# Designing a minibinder against BasR

The target was the DNA-binding transcriptional regulator BasR, from Enterobacteriaceae.

Target sequence: MRWKSYTARIRALLRRHNNQGESELIVGNLTLNMGRRQVWMSGEELILTPKEYALLSRLMLKAGSPVHREILYNDIYNWDNEPSTNTLEVHIHNLRDKVGKARIRTVRGFGYMLVANEEN

Starting binder sequence: SPFEGYSPEDRRFMENFLEMLRRMAKRNPFARRILEELQEILAFKGIDKEDTLELFKIYYRRFMRYLARQ

Structure prediction before any mutation:
């Protein structure tokens, strides 16, 4: 399995542990369905670009722990041939507008973290 | 040890890559930059071992591409 295939590897594991056709991860009011590539917040579907989905799904899988910026960059860009038209920071900004600015913390000099607890 | 909990194969990879970077860092600014980044990652207490290894692999691939272009 290629190292860059974390998402595919995690999907396979979740499918084997969940009932058929369901791959769900819950972090507070966020629910991720890996098979459908959909996320709901408080029961309402978030409309995400493919890059926003990749970032949020990675952050949800590691909720409560910081994810290094280079991992997030690697998740949304092909390191060989994909032109860099937007910075990671722009995609994080847009994602914060959708999930709440306090849900995604900047870890200075390192990366970003999804807050695991939603204590309001 | 920063490599406690890694498989022997992964530990060997990580240690060998760091040693290569250390030897090259005096004359190669790109190698020095990567070495510094990996050392900061190893010192960071909030990252798990899976992500640390992933970062080593990312930087290794990037460095090998750089070398192929020289």
């Amino acid at each position: 399995m290629r190292w860059k295939s974390y998402t595919a590897r995690i999907r396979a594991l979740l499918r084997r542990h969940n009932n058929q056709g369901e791959s769900e991860l819950i972090v507070g009011n966020l629910t991720l369905n890996m098979g459908r590539r959909q996320v709901w917040m408080s029961g309402e579907e978030l409309i995400l670009t493919p890059k926003e989905y990749a970032l949020l799904s990675r952050l949800m899988l590691k909720a409560g722990s910081p994810v290094h910026r280079e991992i997030l960059y690697n998740d949304i860009y092909n390191w060989d041939n994909e032109p860099s038209t937007n910075t990671l920071e722009v995609h994080i900004h847009n994602l914060r507008d959708k999930v709440g600015k306090a849900r995604i913390r900047t870890v200075r000099g390192f990366g970003y973290m999804l807050v695991a607890n939603e204590e309001n | 040890s920063p490599f406690e909990g890694y498989s022997p194969e992964d530990r060997r990879f990580m240690e060998n890559f760091l040693e290569m970077l250390r030897r090259m860092a005096k004359r190669n600014p790109f190698a020095r930059r990567i070495l510094e980044e990996l050392q900061e990652i190893l010192a960071f207490k909030g990252i798990d071992k899976e992500d640390t290894l992933e970062l080593f692999k990312i930087y290794y691939r990037r460095f090998m591409r750089y070398l192929a272009r020289q």

Nothing here was measured: every structure and every effect on binding is a computed prediction.

## Helix 3 and the loop leading into it

The first mutant, L55F, had far lower predicted affinity than the starting design, which served as the parent, meaning the best design so far. In the parent, L55 on the binder's third helix rested against target H68 and I71. With phenylalanine there, the binder could not be placed reliably on the target. Both side chains are hydrophobic, so the likely trouble was shape: a broad, rigid ring may not fit where a branched leucine did.

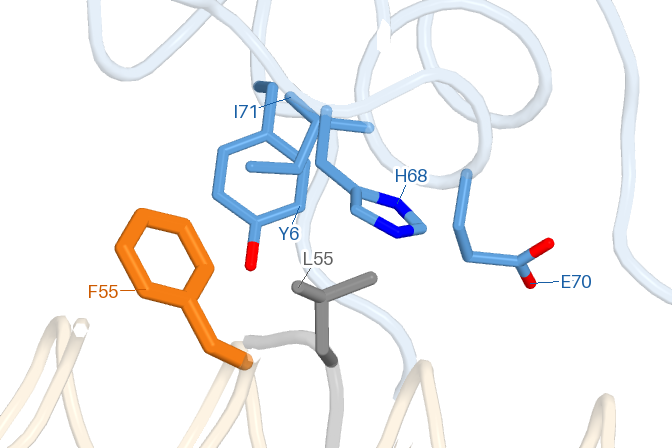
L55F is shown with the old side chain in gray, the new one in orange, and target Y6, H68, E70 and I71 in blue. In every panel, a dashed line is a polar contact in that particular model; the text counts only contacts that most of the models share.

With E54A, one position earlier on the same helix, predicted binding held. The binder's E54 had leaned on target I71, whereas alanine made no lasting contact with the target. That contact seemed dispensable, but removing it brought no gain, and the change was not kept.

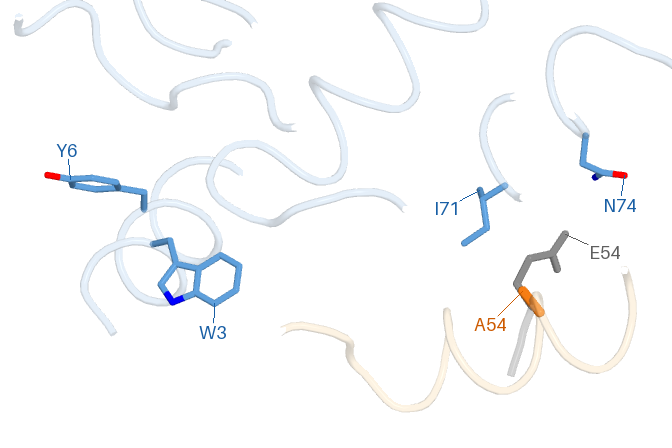
E54A is shown with target W3, Y6, I71 and N74.

L55S gave a much worse binder in the prediction. The leucine's contacts with target H68 and I71 gave way to a complex with no dependable arrangement. Serine is small and polar, and probably could not cover the surface that leucine had buried. Together with L55F, this suggested that the site needed a hydrophobic side chain of a particular size.

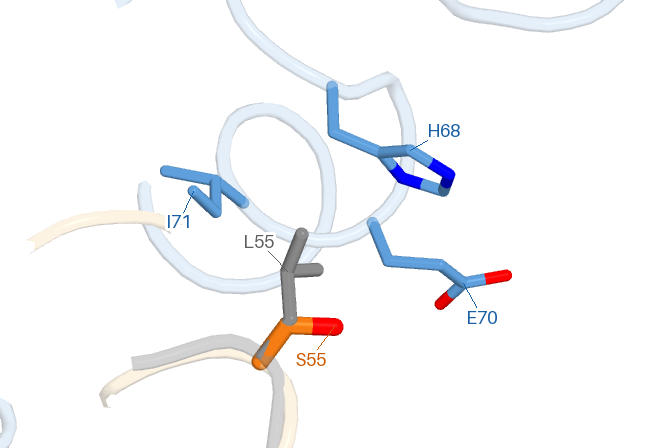
L55S is laid onto the parent's pose, beside target H68, E70 and I71.

The predicted affinity of I41V/F44Y came out even with the parent's. On binder helix 2, I41 had lain against target H68, which the shorter valine only grazed. In the following loop, F44 had contacted target P66, V107 and F110, and tyrosine retained P66 and F110. Elsewhere, binder E37 lost its salt bridge to target R69 and sat near the like charge of target E70. The interface appeared to absorb these conservative changes, perhaps because an aromatic ring remained at position 44. Neither was carried forward.

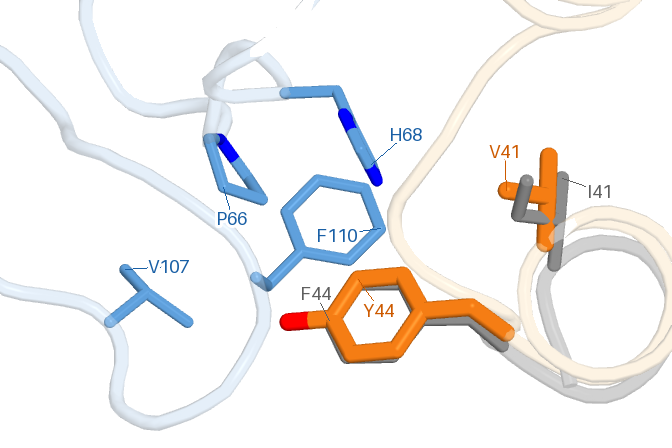
I41V/F44Y is shown with target P66, H68, V107 and F110.

Mutant I47L/E50Q had lower predicted affinity than the parent. At binder loop position 47, leucine met target F110 just as isoleucine had. On helix 3, E50 had formed a salt bridge with target K62, while the neutral glutamine instead made a backbone hydrogen bond to target Y6. Losing the charge pair was a plausible cause, although a poorer fit of leucine could not be excluded because the changes came together.

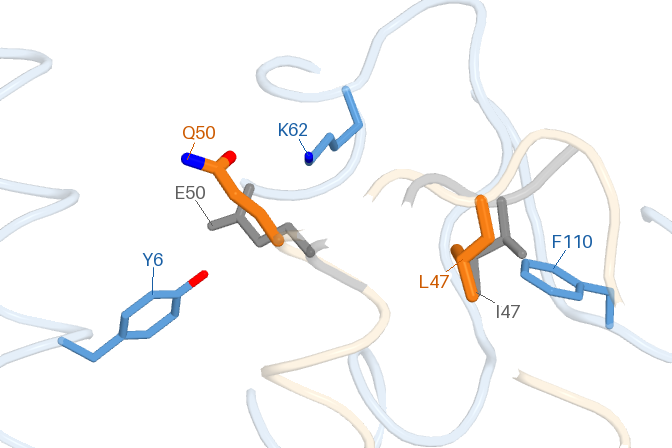
I47L/E50Q is shown with target Y6, K62 and F110.

With L55W, modelled binding worsened sharply. Tryptophan put the largest aromatic side chain where the binder's leucine had nestled against target H68 and I71, and no trustworthy bound structure emerged. As with phenylalanine, extra hydrophobic surface was presumably of no use without room to accommodate it.

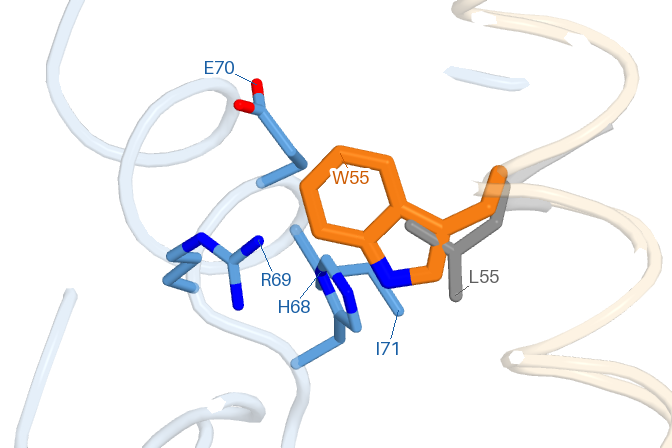
L55W is laid onto the parent's pose, beside target H68, R69, E70 and I71.

F44A/R62Q made a worse binder by prediction. The loop's F44 had covered target P66, V107 and F110, but alanine only brushed F110. On binder helix 3, the salt bridge from R62 to target E70 became a hydrogen bond from glutamine. One change gave up nonpolar packing and the other gave up a complementary charge, so either or both could have caused the decline.

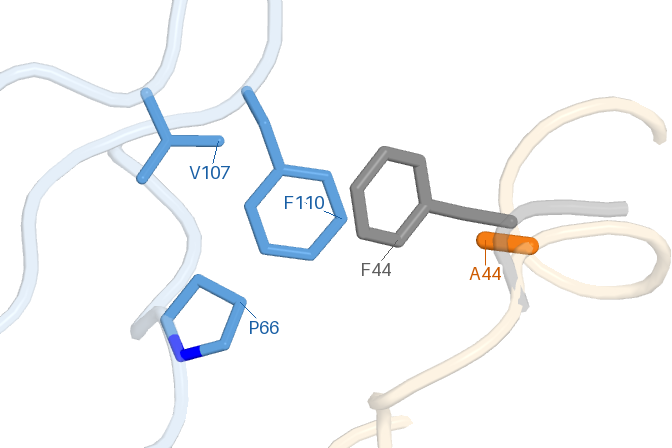
F44A is shown with target P66, V107 and F110.

## Charged side chains in and around the interface

The computed affinity of N16D/K57R came out level with the parent's. Position 16, on binder helix 1, had no persistent contact with the target as either asparagine or aspartate. On helix 3, K57 had also been free of the target, whereas arginine reached target W3. Arginine's flat, charged end often lies well on a tryptophan ring, but the added contact came with no clear benefit, and the starting design remained the parent.

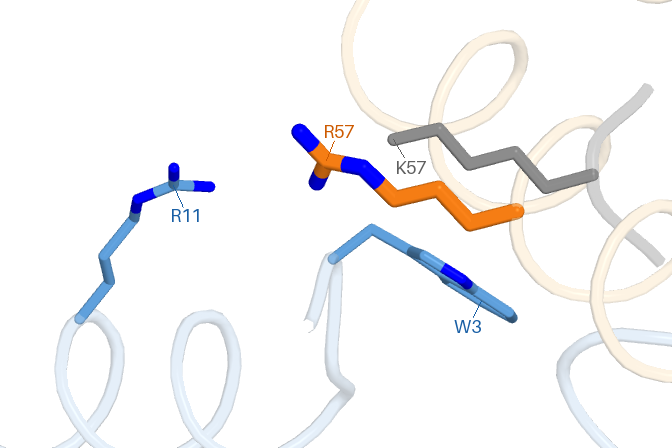
K57R is shown with target W3 and R11.

Mutant D51E had far lower predicted affinity. On binder helix 3, D51 had paired with target K62 while lying against target I71. Glutamate preserved both interactions and also pressed against K62, but the neighbouring binder residue E50 lost its own salt bridge to that lysine. The extra methylene group may have disturbed a closely fitted cluster of acids around K62. Keeping the charge was not enough at this position.

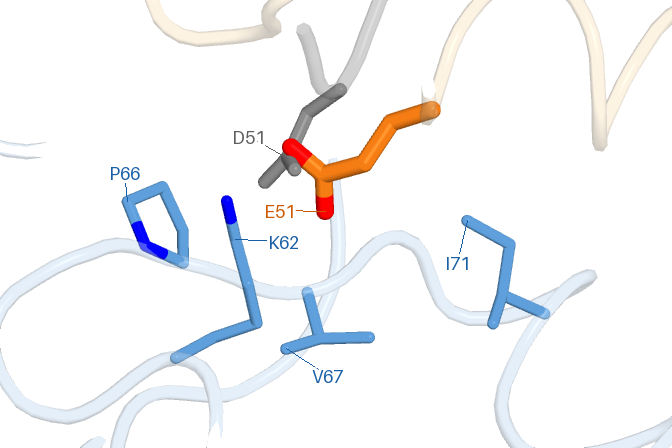
D51E is shown with target K62, P66, V67 and I71.

With G46R/D48P, both in the binder's loop, predicted binding worsened. G46 had only skimmed target P66, and arginine made fuller contact with it. D48 had formed a salt bridge with target K62, whereas proline made no stable contact. The lost charge pair may have outweighed the new packing. Replacing glycine and introducing proline also both restrict the backbone, so an altered loop shape was another possible cause.

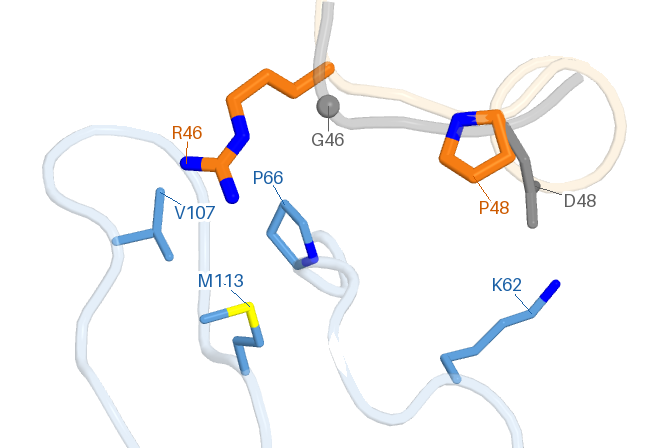
G46R/D48P is shown with target K62, P66, V107 and M113.

R61F gave a better binder in the prediction. R61, toward the far end of binder helix 3, had made no sustained contact with the target, while phenylalanine settled against target W3. Bringing aromatic rings together buries nonpolar surface, which could account for the gain. The change was kept, and the R61F design became the parent.

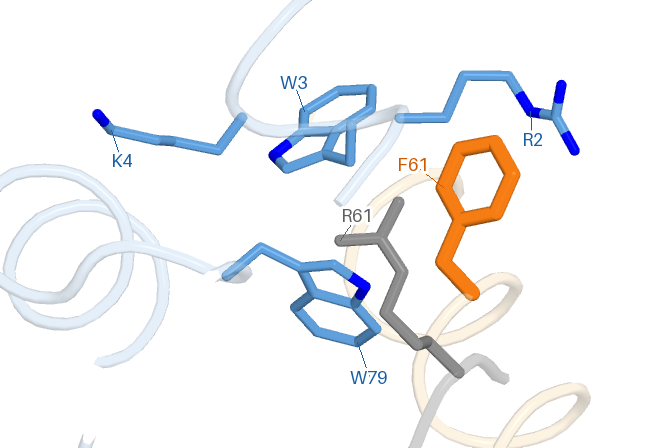
R61F is shown with target R2, W3, K4 and W79.

## The surface facing target H68, E70 and I71

The predicted affinity of E37A/Y59L came out far behind that of the new parent. In this parent, E37 on binder helix 2 had no regular partner on the target, and Y59 on helix 3 touched target H68 and E70 only lightly. Even so, the mutant had no convincing placement on the target. Such slight contacts did not explain so large a loss, and neither change was tested alone.

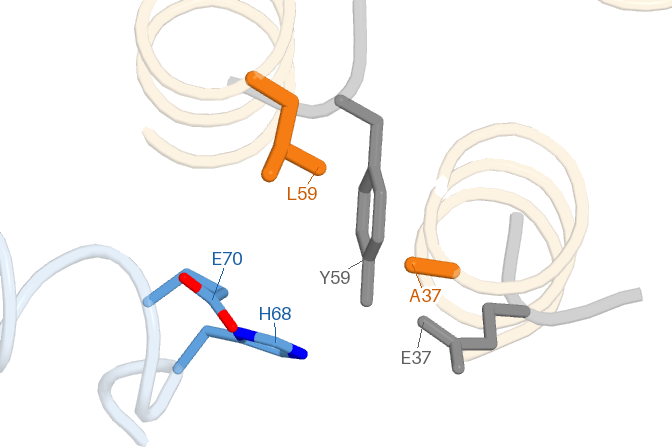
E37A/Y59L is shown with target H68 and E70.

Mutant L55F/Y59L had much lower modelled affinity. These binder positions lay one turn apart on helix 3, with L55 seated on target H68 and I71, and Y59 at the edge of target H68 and E70. After the changes, the binding mode was uncertain. L55F alone had done similar damage to the starting design, so this result said little about Y59L.

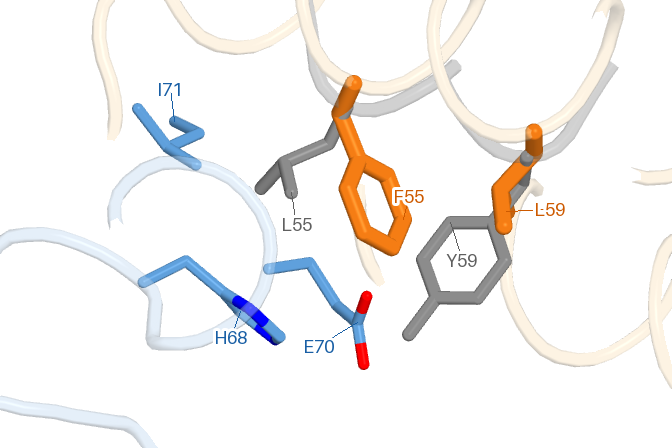
L55F/Y59L is shown with target H68, E70 and I71.

With K26E/L55F, predicted binding fell steeply. K26 lay in a binder loop without a consistent target contact, whereas L55 lay against target H68 and I71. The mutant yielded no reliable complex. The phenylalanine was the likelier cause, and reversing the charge at position 26 did not rescue it.

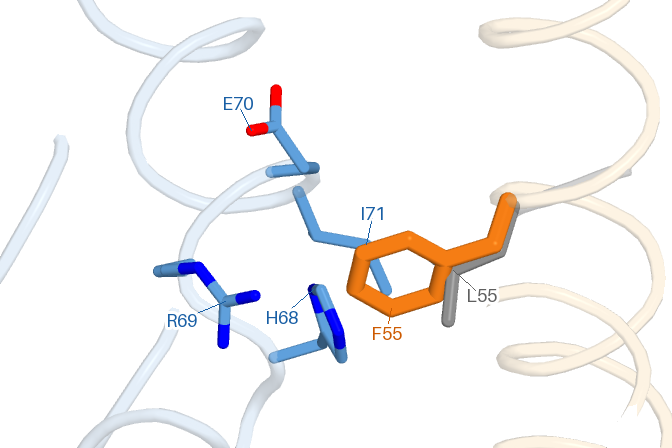
L55F is laid onto the parent's pose, beside target H68, R69, E70 and I71.

L55F alone, now made in the parent carrying F61, gave a far worse predicted binder. Once more, replacing the leucine that met target H68 and I71 left the binder without a well-defined position. The aromatic contact gained farther along the helix evidently could not compensate.

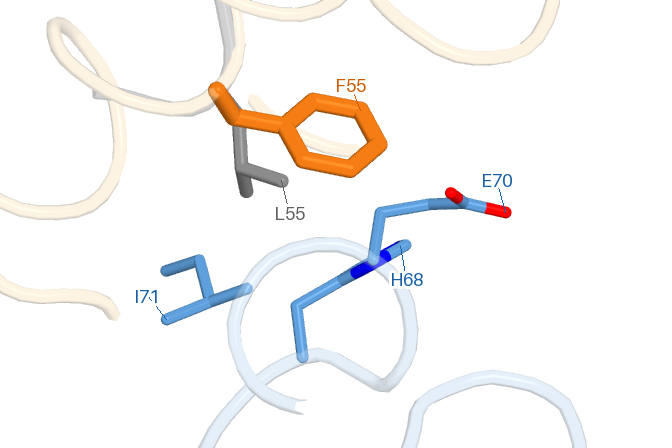
L55F is overlaid on the parent's pose, with target H68, E70 and I71.

## The middle and far end of helix 3

The predicted affinity of K57Q/F61R came out ahead of the parent's. In the parent, binder K57 and F61 had both lain against target W3. In the mutant, Q57 had no lasting target contact, and the restored R61 lay against a different tryptophan, target W79. This mutant became the parent.

Because F61R undid the earlier R61F, the new parent differed from the starting design only by K57Q. Its advantage over the start therefore belonged to that change, although Q57's own contacts did not explain it. Removing a positive charge one turn from R61 may have helped the arginine settle on W79, an idea consistent with the lack of gain when K57R preserved the charge. Q57 was never tried together with F61.

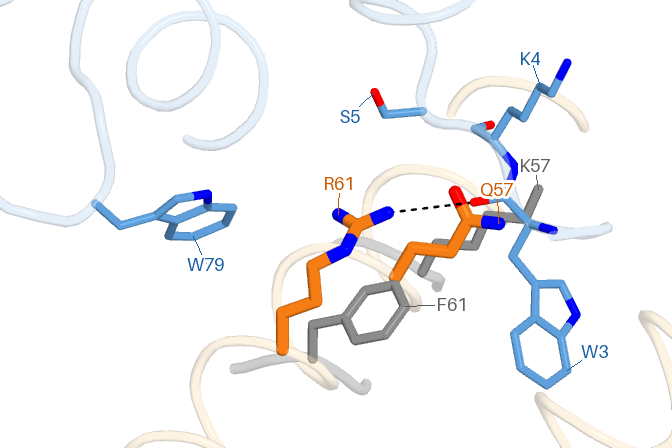
K57Q/F61R is shown with target W3, K4, S5 and W79.

Mutant E19A/L55F had far lower computed affinity than this parent. E19, on binder helix 1, had not engaged the target in any steady way, while L55 still sat on target H68 and I71. No credible bound arrangement was found. This matched every other mutant containing L55F and left the effect of E19A unknown.

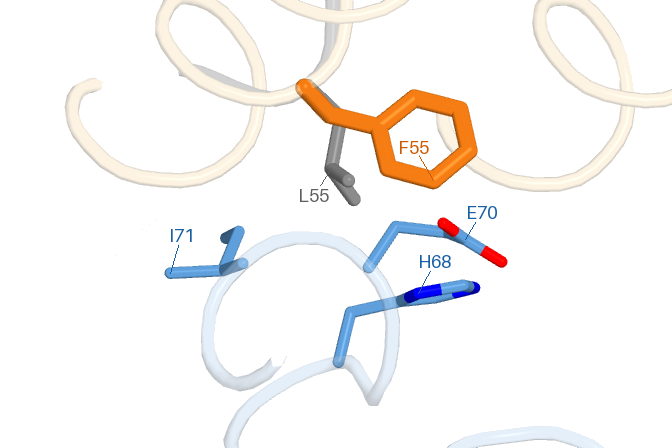
L55F is shown with target H68, E70 and I71.

With E54Y/I58V, predicted binding worsened greatly. In this parent, binder E54 formed a salt bridge with target R58 and touched target I71, although it also lay near the like charge of target D75. Tyrosine retained only the I71 contact. One turn along, binder I58 had spanned target I71 and N74, and the shorter valine reached only N74. The earlier tolerance of E54A pointed toward tyrosine's bulk or valine's lost packing more than the missing acid. However, E54A had been tested in a parent without the R58 salt bridge, so the cause remained open.

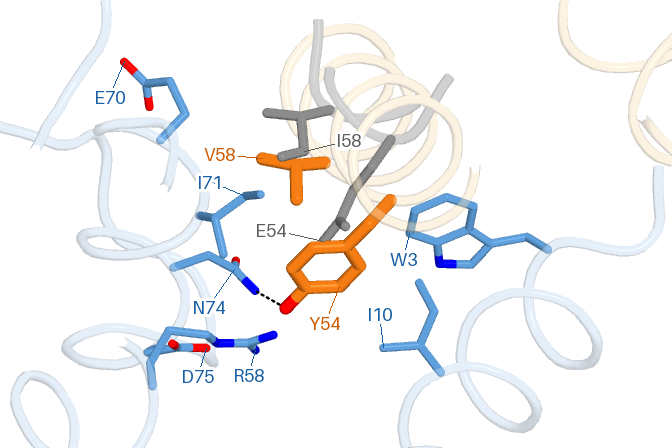
E54Y/I58V is shown with target residues including R58, I71, N74 and D75.

I41Q/L55P produced a much worse binder in the prediction. Binder I41 and L55 had both rested on target H68, from helices 2 and 3 respectively, and L55 had also met target I71. The mutant could not be positioned with any certainty. Glutamine put a polar group at a hydrophobic position, and proline, which lacks a backbone amide hydrogen, probably distorted helix 3 as well as removing the leucine. Their separate effects could not be told apart.

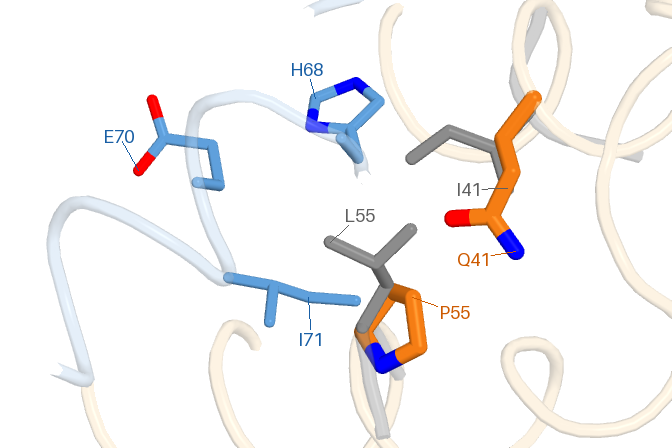
I41Q/L55P is laid onto the parent's pose, beside target H68, E70 and I71.

## The whole interface

The best design overall came from K57Q/F61R and amounted to the starting sequence with K57Q alone. Its predicted binding was far better than the start's, and its interface was modelled with confidence.

Final binder sequence: SPFEGYSPEDRRFMENFLEMLRRMAKRNPFARRILEELQEILAFKGIDKEDTLELFQIYYRRFMRYLARQ

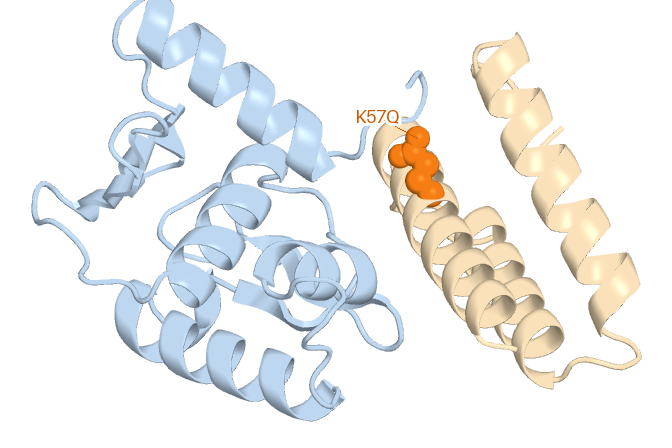
The final complex is shown with the target in pale blue, the binder in pale orange, and the side chain changed by K57Q as orange spheres.

The predictions favored a closely fitted hydrophobic centre, with binder I41 and L55 on target H68, and binder L55 and I58 on target I71. Leucine at 55 was the clearest preference, since larger aromatic residues and small, polar serine all fared very badly. In the binder's loop, F44 and I47 covered target F110, with F44 also on target P66. An aromatic ring at 44 appeared preferable, though that evidence came from paired changes.

Around this centre, the predictions favored complementary charges. Binder D48, E50 and D51 gathered around target K62, with the short aspartate preferred at 51. Binder R62 paired with target E70, against which binder Y59 also lay. Binder E54 paired with target R58, although alanine had been tolerated there in the starting design. At the far end, binder R61 and R65 lay on target W79, and neutral glutamine was favored over lysine at binder position 57. With that lysine still present, phenylalanine at 61 had offered a smaller gain, apparently through target W3.

The predictions argued most directly against replacing binder L55 or lengthening D51. On the weaker evidence of paired changes, they also discouraged removing the acids around target K62, shrinking binder F44 or I58, placing a bulky ring at 54, neutralizing R62, and replacing E37 and Y59 together.